Researcher: The target is a triacylglycerol lipase from Trichostrongylidae nematodes, possibly just one domain of it, and the binder is an 86-residue minibinder.

Target: MAMLSDIQVHGSSRKGLRWDIRQHAQRNKDDTSQNMLLIFIFYGSLTFTLAYPPNPWWKLPTYSDELARSKMLPLAAAAYSNWPQMCLENRFTNAVLSEAQSKCNVYLKLKRQVNVSCGPLDDNDVCFGFTAVLHDNKTIVISFRGTTTFLQLVAEADLSVFYDKVPWIAGGWVSRYFFDGFMGLWYTGMGDDFAALREQYPEYEIWVTGHSLGAALASLASSYIIATNQVSPMSLRLVTFGQPRVGDVFYSWVHDRQMSYSFRVTHWRDVVPHVPPEMFELYYHHMSEAFYPLEMTIGTNYTVCYANESKKCSDGLFDPTSIKDHLHYFGVDVSEYGEYGCNKTMDAIAQN

Starting binder: MEEKKRRLTREEMKRMIELVQKVMAGGNEEDLKELFEFAEELEREGANIDQFISALEFLIENSGHNPEIREKAKKLAEKLKRRKRR

The two are predicted to dock like this:
């Protein structure tokens, strides 16, 4: 019980202060040098050309349960299917799957890469991602799936894979495990497919999503395409499900500044958002979190935390160790839902 | 044959983060030197300093308004990287 009192007294209040930009500005309104420093940090000199647009502090994004539940979850689930087109057709009008399907480890015919991008060398569990266009939404989609190998590592509480981090192009260091998965998929076809779609539909919004390991890859993909100037930050929405910590605190701070719309959706006692533990080897979440208790049924209250780590959301739970809650989002088993084409019969059960 | 280095404690990580924030807020070379000296102190005590390399690389990418800080951070990061390779 000492751990709970320590957490409540000190850890969570500091995160709350970080997110209260208006109150921070008010507390410092009589300190001209600090106000100028904040302006200088975010805007630079007036003659400086922006590397990315500033994120206005008074325009926090609004979380949408409908977007996450009705659109992003089916897209994340579709990545588990060998036939994502079926889910796309069942859930969206005028949806077109990109022709190239990228798979990590397959593009080289070398299934025995040591430290392979998707995890251990068991060839039965490969990374997968897809790109697609939702014409009625004027949207390009990037989606990644998880793997059974990653779930096994979590179930065994095997944190050894998280000690190895690599520098990230946008800043900070990220898990080599997730880095290899993303780079493998991106450079075996997904990146070219995305670039072609961007050229063809330059006005379309970008939706990036994934569940479990796929959520970590989605985090990296969104950061990557903003950092390489392929997408305006204002044109991208990142929504993930059951996301682990991806990189260190510096990755998270950069990610926070890159994204105008980013929500990690977390289900009750899902263990994966807590892996690796907060500040284990400096691992830290990027903001923001949408936390749902219980079964996530329609109409159930949920909490939105505009913070990297908050005890008001999933960090406040005692013993969040559920694999079952990880596998089920919005009342469906995510991989099964995607494999069955995002079937509306399963939606009826989830709605009650 | 590789020697196993201890991990940083929570308090050591917190101090590292505070020094990074101080450099970001103040932007002077003395604060960078303090961060580097802390890394050297912990290395002599057997700690893994990979996280300090990450910290210095973050400062390189996020000190665009201060070329002196960016260049100093580059040099210090390379010094730590060379020591790790040994």
């Amino acid at each position: 019980m000492a751990m709970l009192s320590d957490i409540q007294v000190h850890g969570s209040s500091r995160k709350g202060l970080r997110w209260d930009i208006r109150q921070h500005a008010q507390r410092n309104k009589d300190d001209t040098s600090q106000n100028m420093l904040l302006i200088f940090i975010f805007y630079g000199s007036l003659t400086f050309t922006l590397a990315y647009p500033p994120n206005p502090w008074w325009k926090l994004p609004t979380y949408s349960d409908e977007l996450a539940r009705s659109k992003m979850l089916p897209l994340a689930a579709a990545a588990y299917s060998n036939w994502p087109q079926m889910c796309l057709e069942n859930r969206f009008t005028n949806a077109v799957l990109s022709e190239a399907q990228s798979k990590c480890n397959v593009y080289l015919k070398l299934k025995r890469q040591v430290n392979v991008s998707c995890g251990p060398l068991d060839d039965n569990d490969v990374c997968f991602g897809f790109t697609a266009v939702l014409h009625d939404n004027k949207t390009i989609v990037i989606s990644f799936r998880g793997t059974t190998t990653f779930l096994q590592l979590v179930a065994e509480a095997d944190l050894s894979v998280f000690y190895d981090k690599v520098p990230w192009i946008a800043g900070g260091w990220v898990s080599r495990y997730f880095f290899d998965g993303f780079m493998g998929l991106w450079y075996t076809g997904m990146g070219d497919d995305f670039a072609a779609l961007r050229e063809q539909y330059p006005e379309y919004e970008i939706w990036v999503t994934g569940h479990s390991l796929g959520a970590a890859l989605a985090s990296l993909a969104s950061s990557y395409i903003i950092a390489t100037n392929q997408v305006s930050p204002m044109s991208l929405r990142l929504v993930t499900f059951g996301q682990p910590r991806v990189g260190d605190v510096f990755y998270s701070w950069v990610h926070d500044r890159q994204m105008s719309y980013s929500f990690r959706v977390t289900h009750w006692r899902d263990v994966v958002p807590h892996v690796p533990p907060e500040m284990f080897e400096l691992y830290y979440h990027h903001m923001s979190e949408a936390f749902y208790p219980l079964e996530m049924t329609i109409g159930t209250n949920y909490t939105v935390c505009y913070a990297n780590e908050s005890k008001k959301c999933s960090d406040g739970l005692f013993d969040p160790t559920s694999i079952k809650d990880h596998l089920h989002y919005f009342g469906v088993d995510v991989s099964e839902y995607g494999e069955y084409g995002c079937n509306k019969t399963m939606d009826a059960i989830a709605q009650n | 044959m590789e020697e196993k280095k201890r991990r940083l404690t929570r308090e050591e990580m917190k101090r590292m983060i505070e020094l990074v924030q101080k450099v970001m807020a103040g932007g002077n070379e003395e604060d960078l030197k303090e961060l580097f000296e802390f890394a050297e102190e912990l290395e002599r005590e057997g700690a893994n300093i990979d996280q300090f390399i990450s910290a210095l690389e973050f400062l390189i990418e996020n000190s665009g308004h201060n070329p002196e800080i960016r260049e100093k951070a580059k040099k210090l990061a390379e010094k730590l990287k060379r020591r790790k390779r040994r």

What is the site like?

Modeller: It has a hydrophobic patch, including target W173, F250, W253 and L282, with acidic D248 and E281 nearby. The binder's first and third helices face it. Every structure and outcome here comes from computation, not measurement.

Researcher: True or false: Q51E makes the starting design a weaker binder.

Modeller: True, it is predicted to be far weaker. Binder Q51, in the third helix, hydrogen-bonds to the backbone of target E281 and rests against L282. The variant has no reliable pose. Glutamate probably suffers by losing the amide donor and bringing negative charge beside an acid.

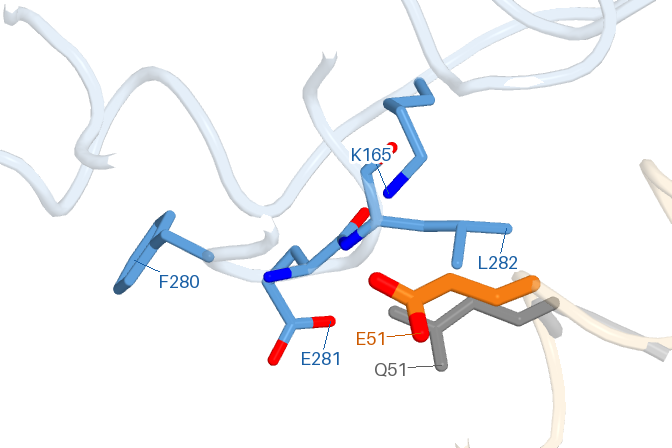
Q51E overlaid near target E281 and L282, with the old side chain gray, the new one orange and target residues blue. In every panel, a dashed line is a polar contact in that particular model; the text goes by what most predictions agree on, which may be fewer bonds.

Researcher: Would replacing the incumbent with the I17V variant improve our hit?

Modeller: Yes, a predicted improvement, making it the incumbent. In the first helix, isoleucine contacts target V249, W253 and L282. Valine keeps V249 and W253 but trades L282 for L50. A slightly smaller hydrophobic group may settle more comfortably here.

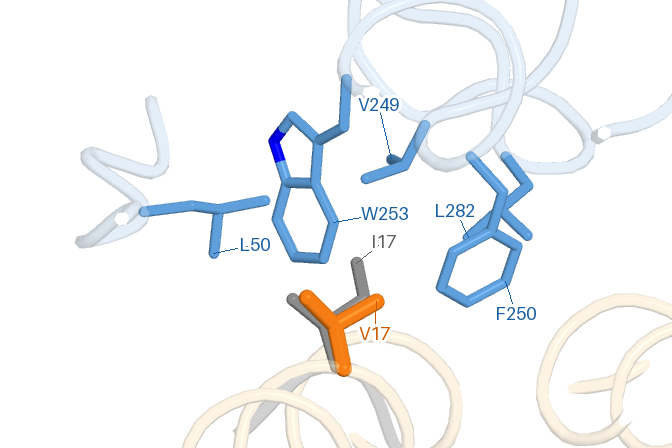
I17V among target L50, V249, W253 and L282.

Researcher: Would the R7Y variant outcompete the incumbent?

Modeller: No, it is expected to lose heavily. Binder R7, in a loop, lies against target Y163 and forms a salt bridge with E281. Tyrosine cannot supply that charge, which may be why no dependable pose emerges.

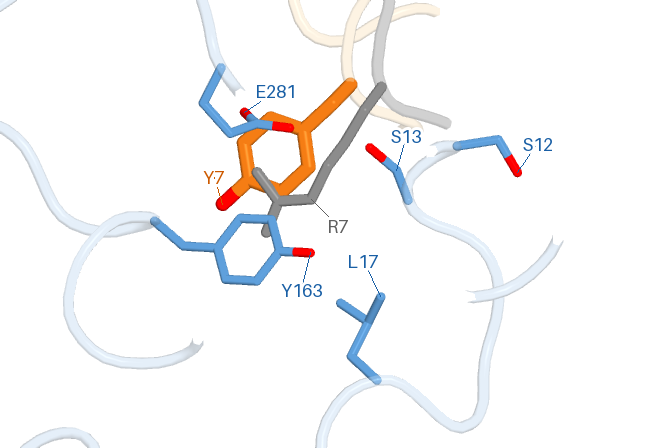
R7Y overlaid near target Y163 and E281.

Researcher: True or false: R10L, M13W and K14I together weaken binding.

Modeller: True, severely, in the prediction. In the first helix, R10 hydrogen-bonds to the backbone of target Y43, M13 contacts M279, E281 and L282, and K14 meets F48. The variant finds no convincing placement. Tryptophan may crowd the interface, but the swaps cannot be separated.

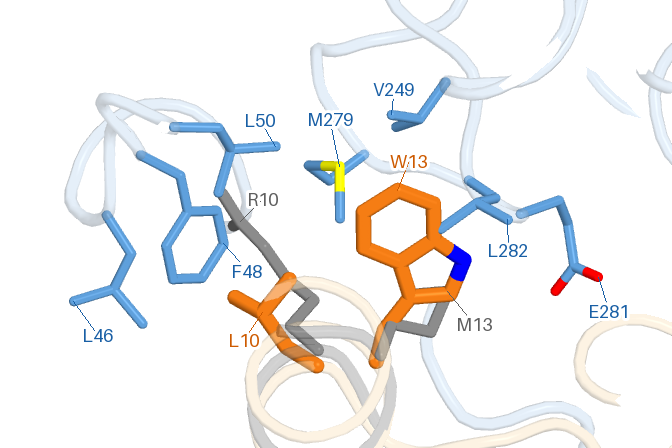
R10L and M13W overlaid near target F48, M279 and L282.

Researcher: Would moving to M16K, S54G and A55V improve our hit?

Modeller: No, a large computed setback, with no trustworthy pose. Binder M16 and A55 both touch target F250, while S54 contacts W173 and hydrogen-bonds to D248. Charge on a hydrophobic patch, a helix-loosening glycine or extra bulk could each be responsible.

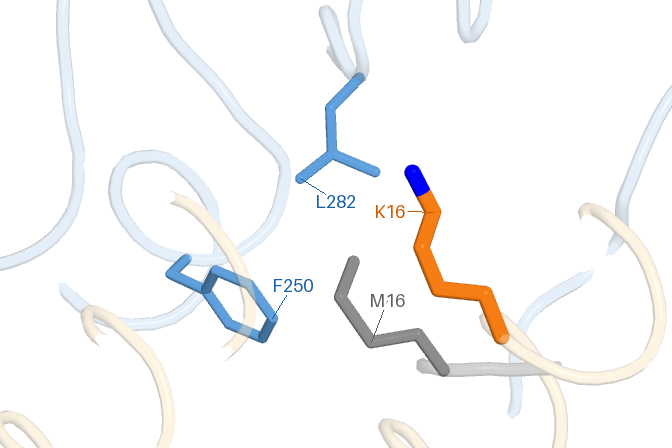
M16K overlaid near target F250 and L282.

Researcher: Would R6Y outcompete the incumbent?

Modeller: No, it is predicted to lose badly. This binder loop arginine has no lasting hold on the target, yet tyrosine leaves the pose uncertain. The contacts do not explain it.

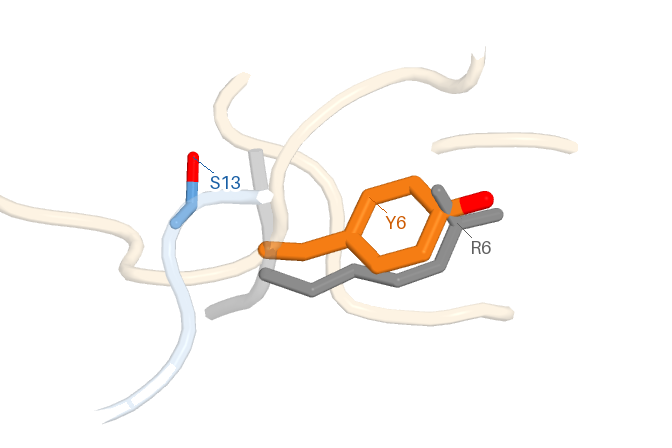
R6Y overlaid near target S13.

Researcher: True or false: G26S makes a weaker binder.

Modeller: False, it is predicted to be much stronger and becomes the incumbent. Neither residue at this first-helix position steadily touches the target, but binder I53 gains contact with target W173. The effect looks indirect, perhaps through a less flexible backbone.

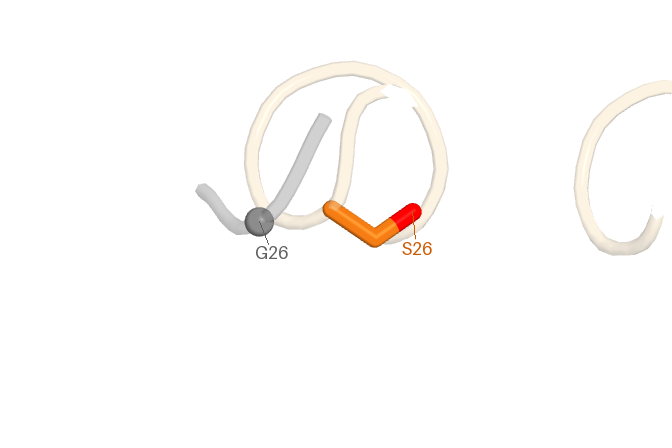
G26S, with no target residue close enough to draw.

Researcher: Would adopting N62A improve our hit?

Modeller: No, a predicted setback. Binder N62, in the third helix, only grazes target V254 and R257, and alanine loses even that. A longer, polar side chain may suit this edge better.

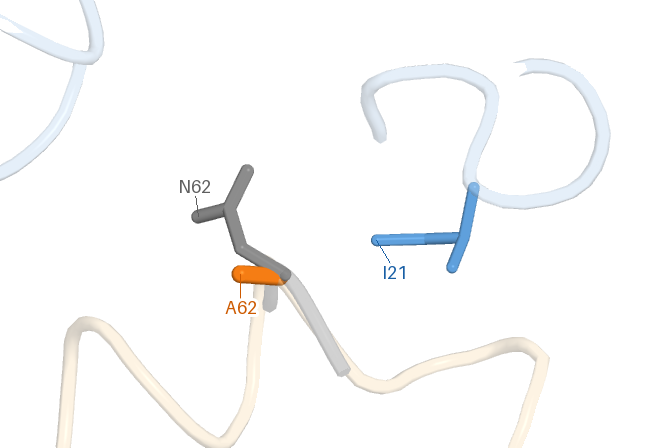
N62A with target I21.

Researcher: Would R10K, M13N and S54Q together outcompete the incumbent?

Modeller: No, they are expected to fall far behind. Binder K10 gives up target Y43 and F48 and merely brushes E278 and M279. N13 retains only L282, and Q54 keeps W173 without the D248 bond. The pose shifts, and although binder K14 picks up target M279, binder V17, V20 and Q21 lose their hold on target W253 or F250. That lost packing probably matters, but no single swap is isolated.

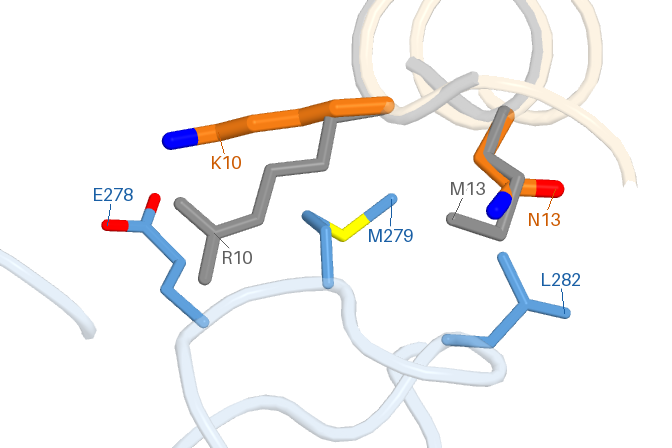
R10K and M13N near target E278, M279 and L282.

Researcher: True or false: R10A, E37D and N62E make a weaker binder.

Modeller: True, the model has it weaker. In a shifted pose, binder E62 forms a salt bridge with target R257 and touches F48, but A10 loses the arginine's contacts. Position 37, in the second helix, makes no steady contact either way. The loss at position 10 may outweigh the new bridge.

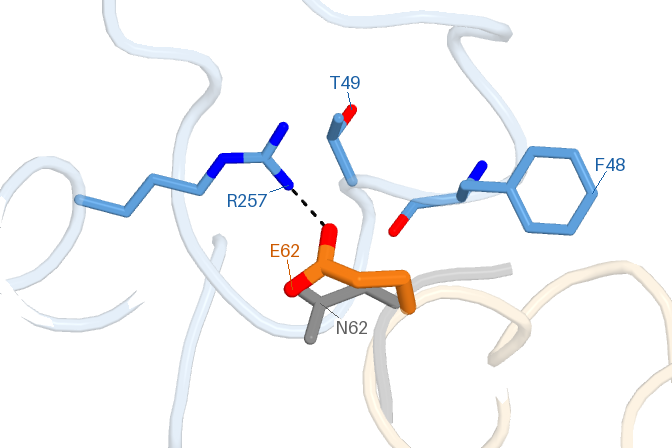
N62E near target F48 and R257.

Researcher: Would switching to K14R, V17Q and A55M improve our hit?

Modeller: No, a major predicted setback, without a credible pose. Binder K14 meets target F48, V17 meets L50 and W253, and A55 meets F250. A polar amide at 17 and a long chain at 55 both seem ill suited to that hydrophobic packing, though neither is tested alone here.

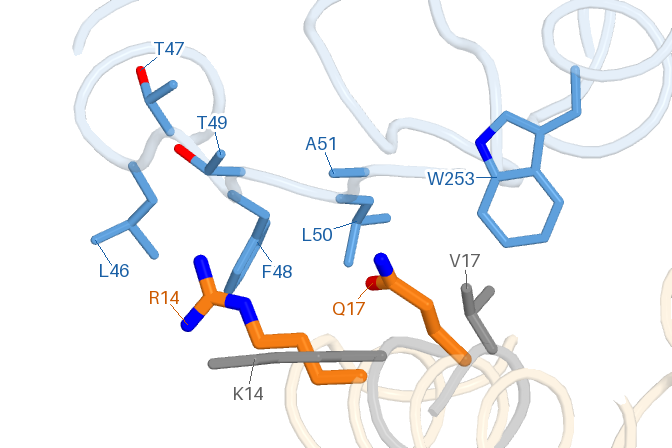
V17Q and K14R overlaid near target F48, L50 and W253.

Researcher: Would R7Q, A55M and K84F outcompete the incumbent?

Modeller: No, the variant is expected to lose by a wide margin, and its placement is unresolved. It removes the charge that pairs with target E281, enlarges the residue facing F250, and replaces a fourth-helix lysine that skims W173. The first two echo earlier losses, but blame stays uncertain.

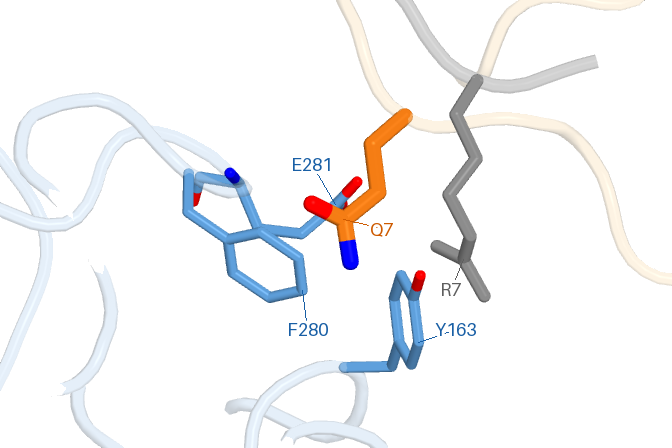
R7Q overlaid near target Y163 and E281.

Researcher: True or false: K14R, Q51P and A55I weaken binding.

Modeller: True, greatly, as modelled. The binder sits differently: R14 leaves target F48 for a salt bridge with E278, I55 reaches W253 as well as F250, and P51 loses L282. Proline may distort the third helix, and the new contacts apparently do not compensate.

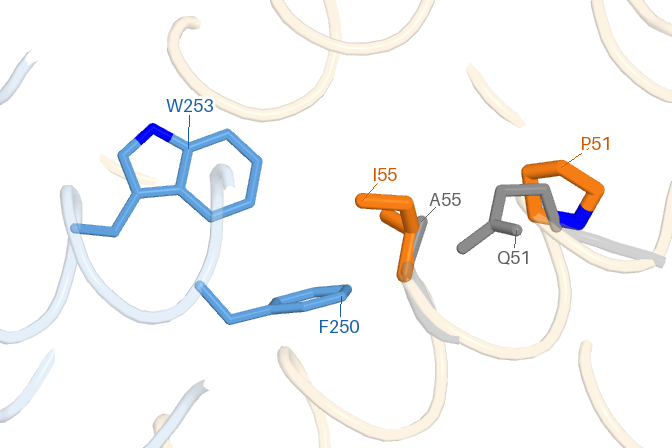
Q51P and A55I near target F250 and W253.

Researcher: Would taking V17A improve our hit?

Modeller: No, a large predicted setback. Valine nestles against target L50 and W253, whereas alanine only skims V249, W253 and M279. The pose moves, breaking packing between binder R7 and target E281, and between binder D50 and I53 and target W173. Valine seems to fill a space for which isoleucine is a little large and alanine too small.

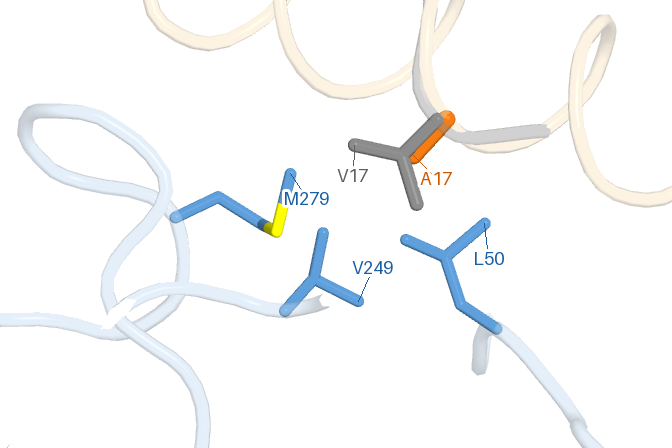
V17A near target L50, V249 and M279.

Researcher: Would R10K, N62E and H65G outcompete the incumbent?

Modeller: Yes, plausibly: the variant is predicted to bind better and takes over. As the pose shifts, binder K10 exchanges target Y43 and F48 for M279, and E62 turns a glancing contact into a salt bridge with R257. Loop position 65 has no steady contact before or after. The bridge may help, but it also appears in a losing variant, so the credit belongs to the set.

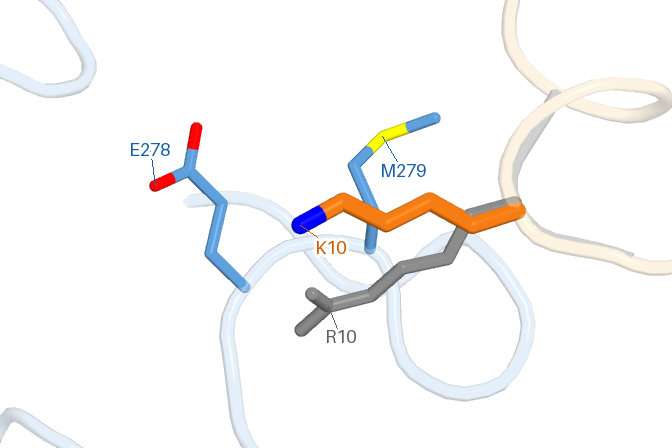
R10K near target E278 and M279.

Researcher: True or false: S54Q makes a weaker binder.

Modeller: False; its predicted binding barely shifts, and the incumbent stays. Glutamine keeps target W173 but loses F250 and the D248 hydrogen bond. The pose adjusts, with binder Q51 losing its bond to the target E281 backbone and binder I53 and E57 releasing target W173. The contacts do not show why this costs so little, but the D248 bond appears dispensable.

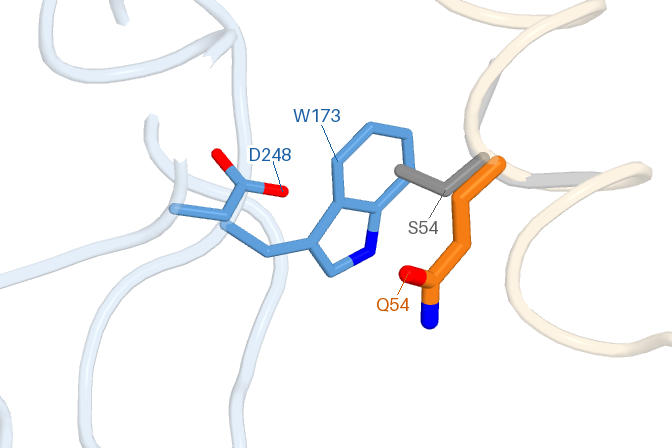
S54Q near target W173 and D248.

Researcher: Which design is best overall?

Modeller: The one carrying R10K, I17V, G26S, N62E and H65G. It has a confidently modelled interface and is predicted to bind far better than the start.

Final binder: MEEKKRRLTKEEMKRMVELVQKVMASGNEEDLKELFEFAEELEREGANIDQFISALEFLIEESGGNPEIREKAKKLAEKLKRRKRR

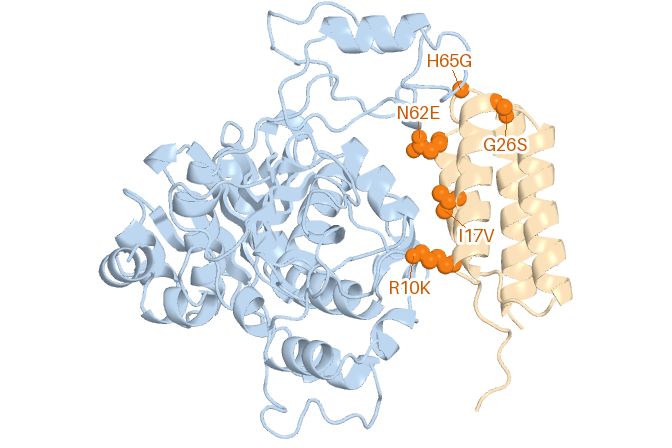
The final complex, target pale blue and binder pale orange, with side chains that differ from the start as orange spheres.

Researcher: What does this target want from a binder?

Modeller: The predictions favor closely fitted hydrophobic packing. Binder M13 and M16 cover target L282, while binder V17, V20, A55 and F58 cover the patch around target F250 and W253. Valine is the best residue tried at 17; V20 and F58 are untested.

Around that core, they favor binder arginine at 7 and neutral glutamine at 51, both facing target E281. Binder I53, S54 and E57 meet target W173, with glutamine tolerated at 54. Serine at 26 helps, apparently indirectly, and glutamate at 62, facing target R257, does well alongside binder K10 and G65.

They disfavor tyrosine at binder 6 or 7, glutamate at 51, and alanine at 17 or 62. Replacing M13 or enlarging A55 also looks risky, though that evidence comes only from combined swaps.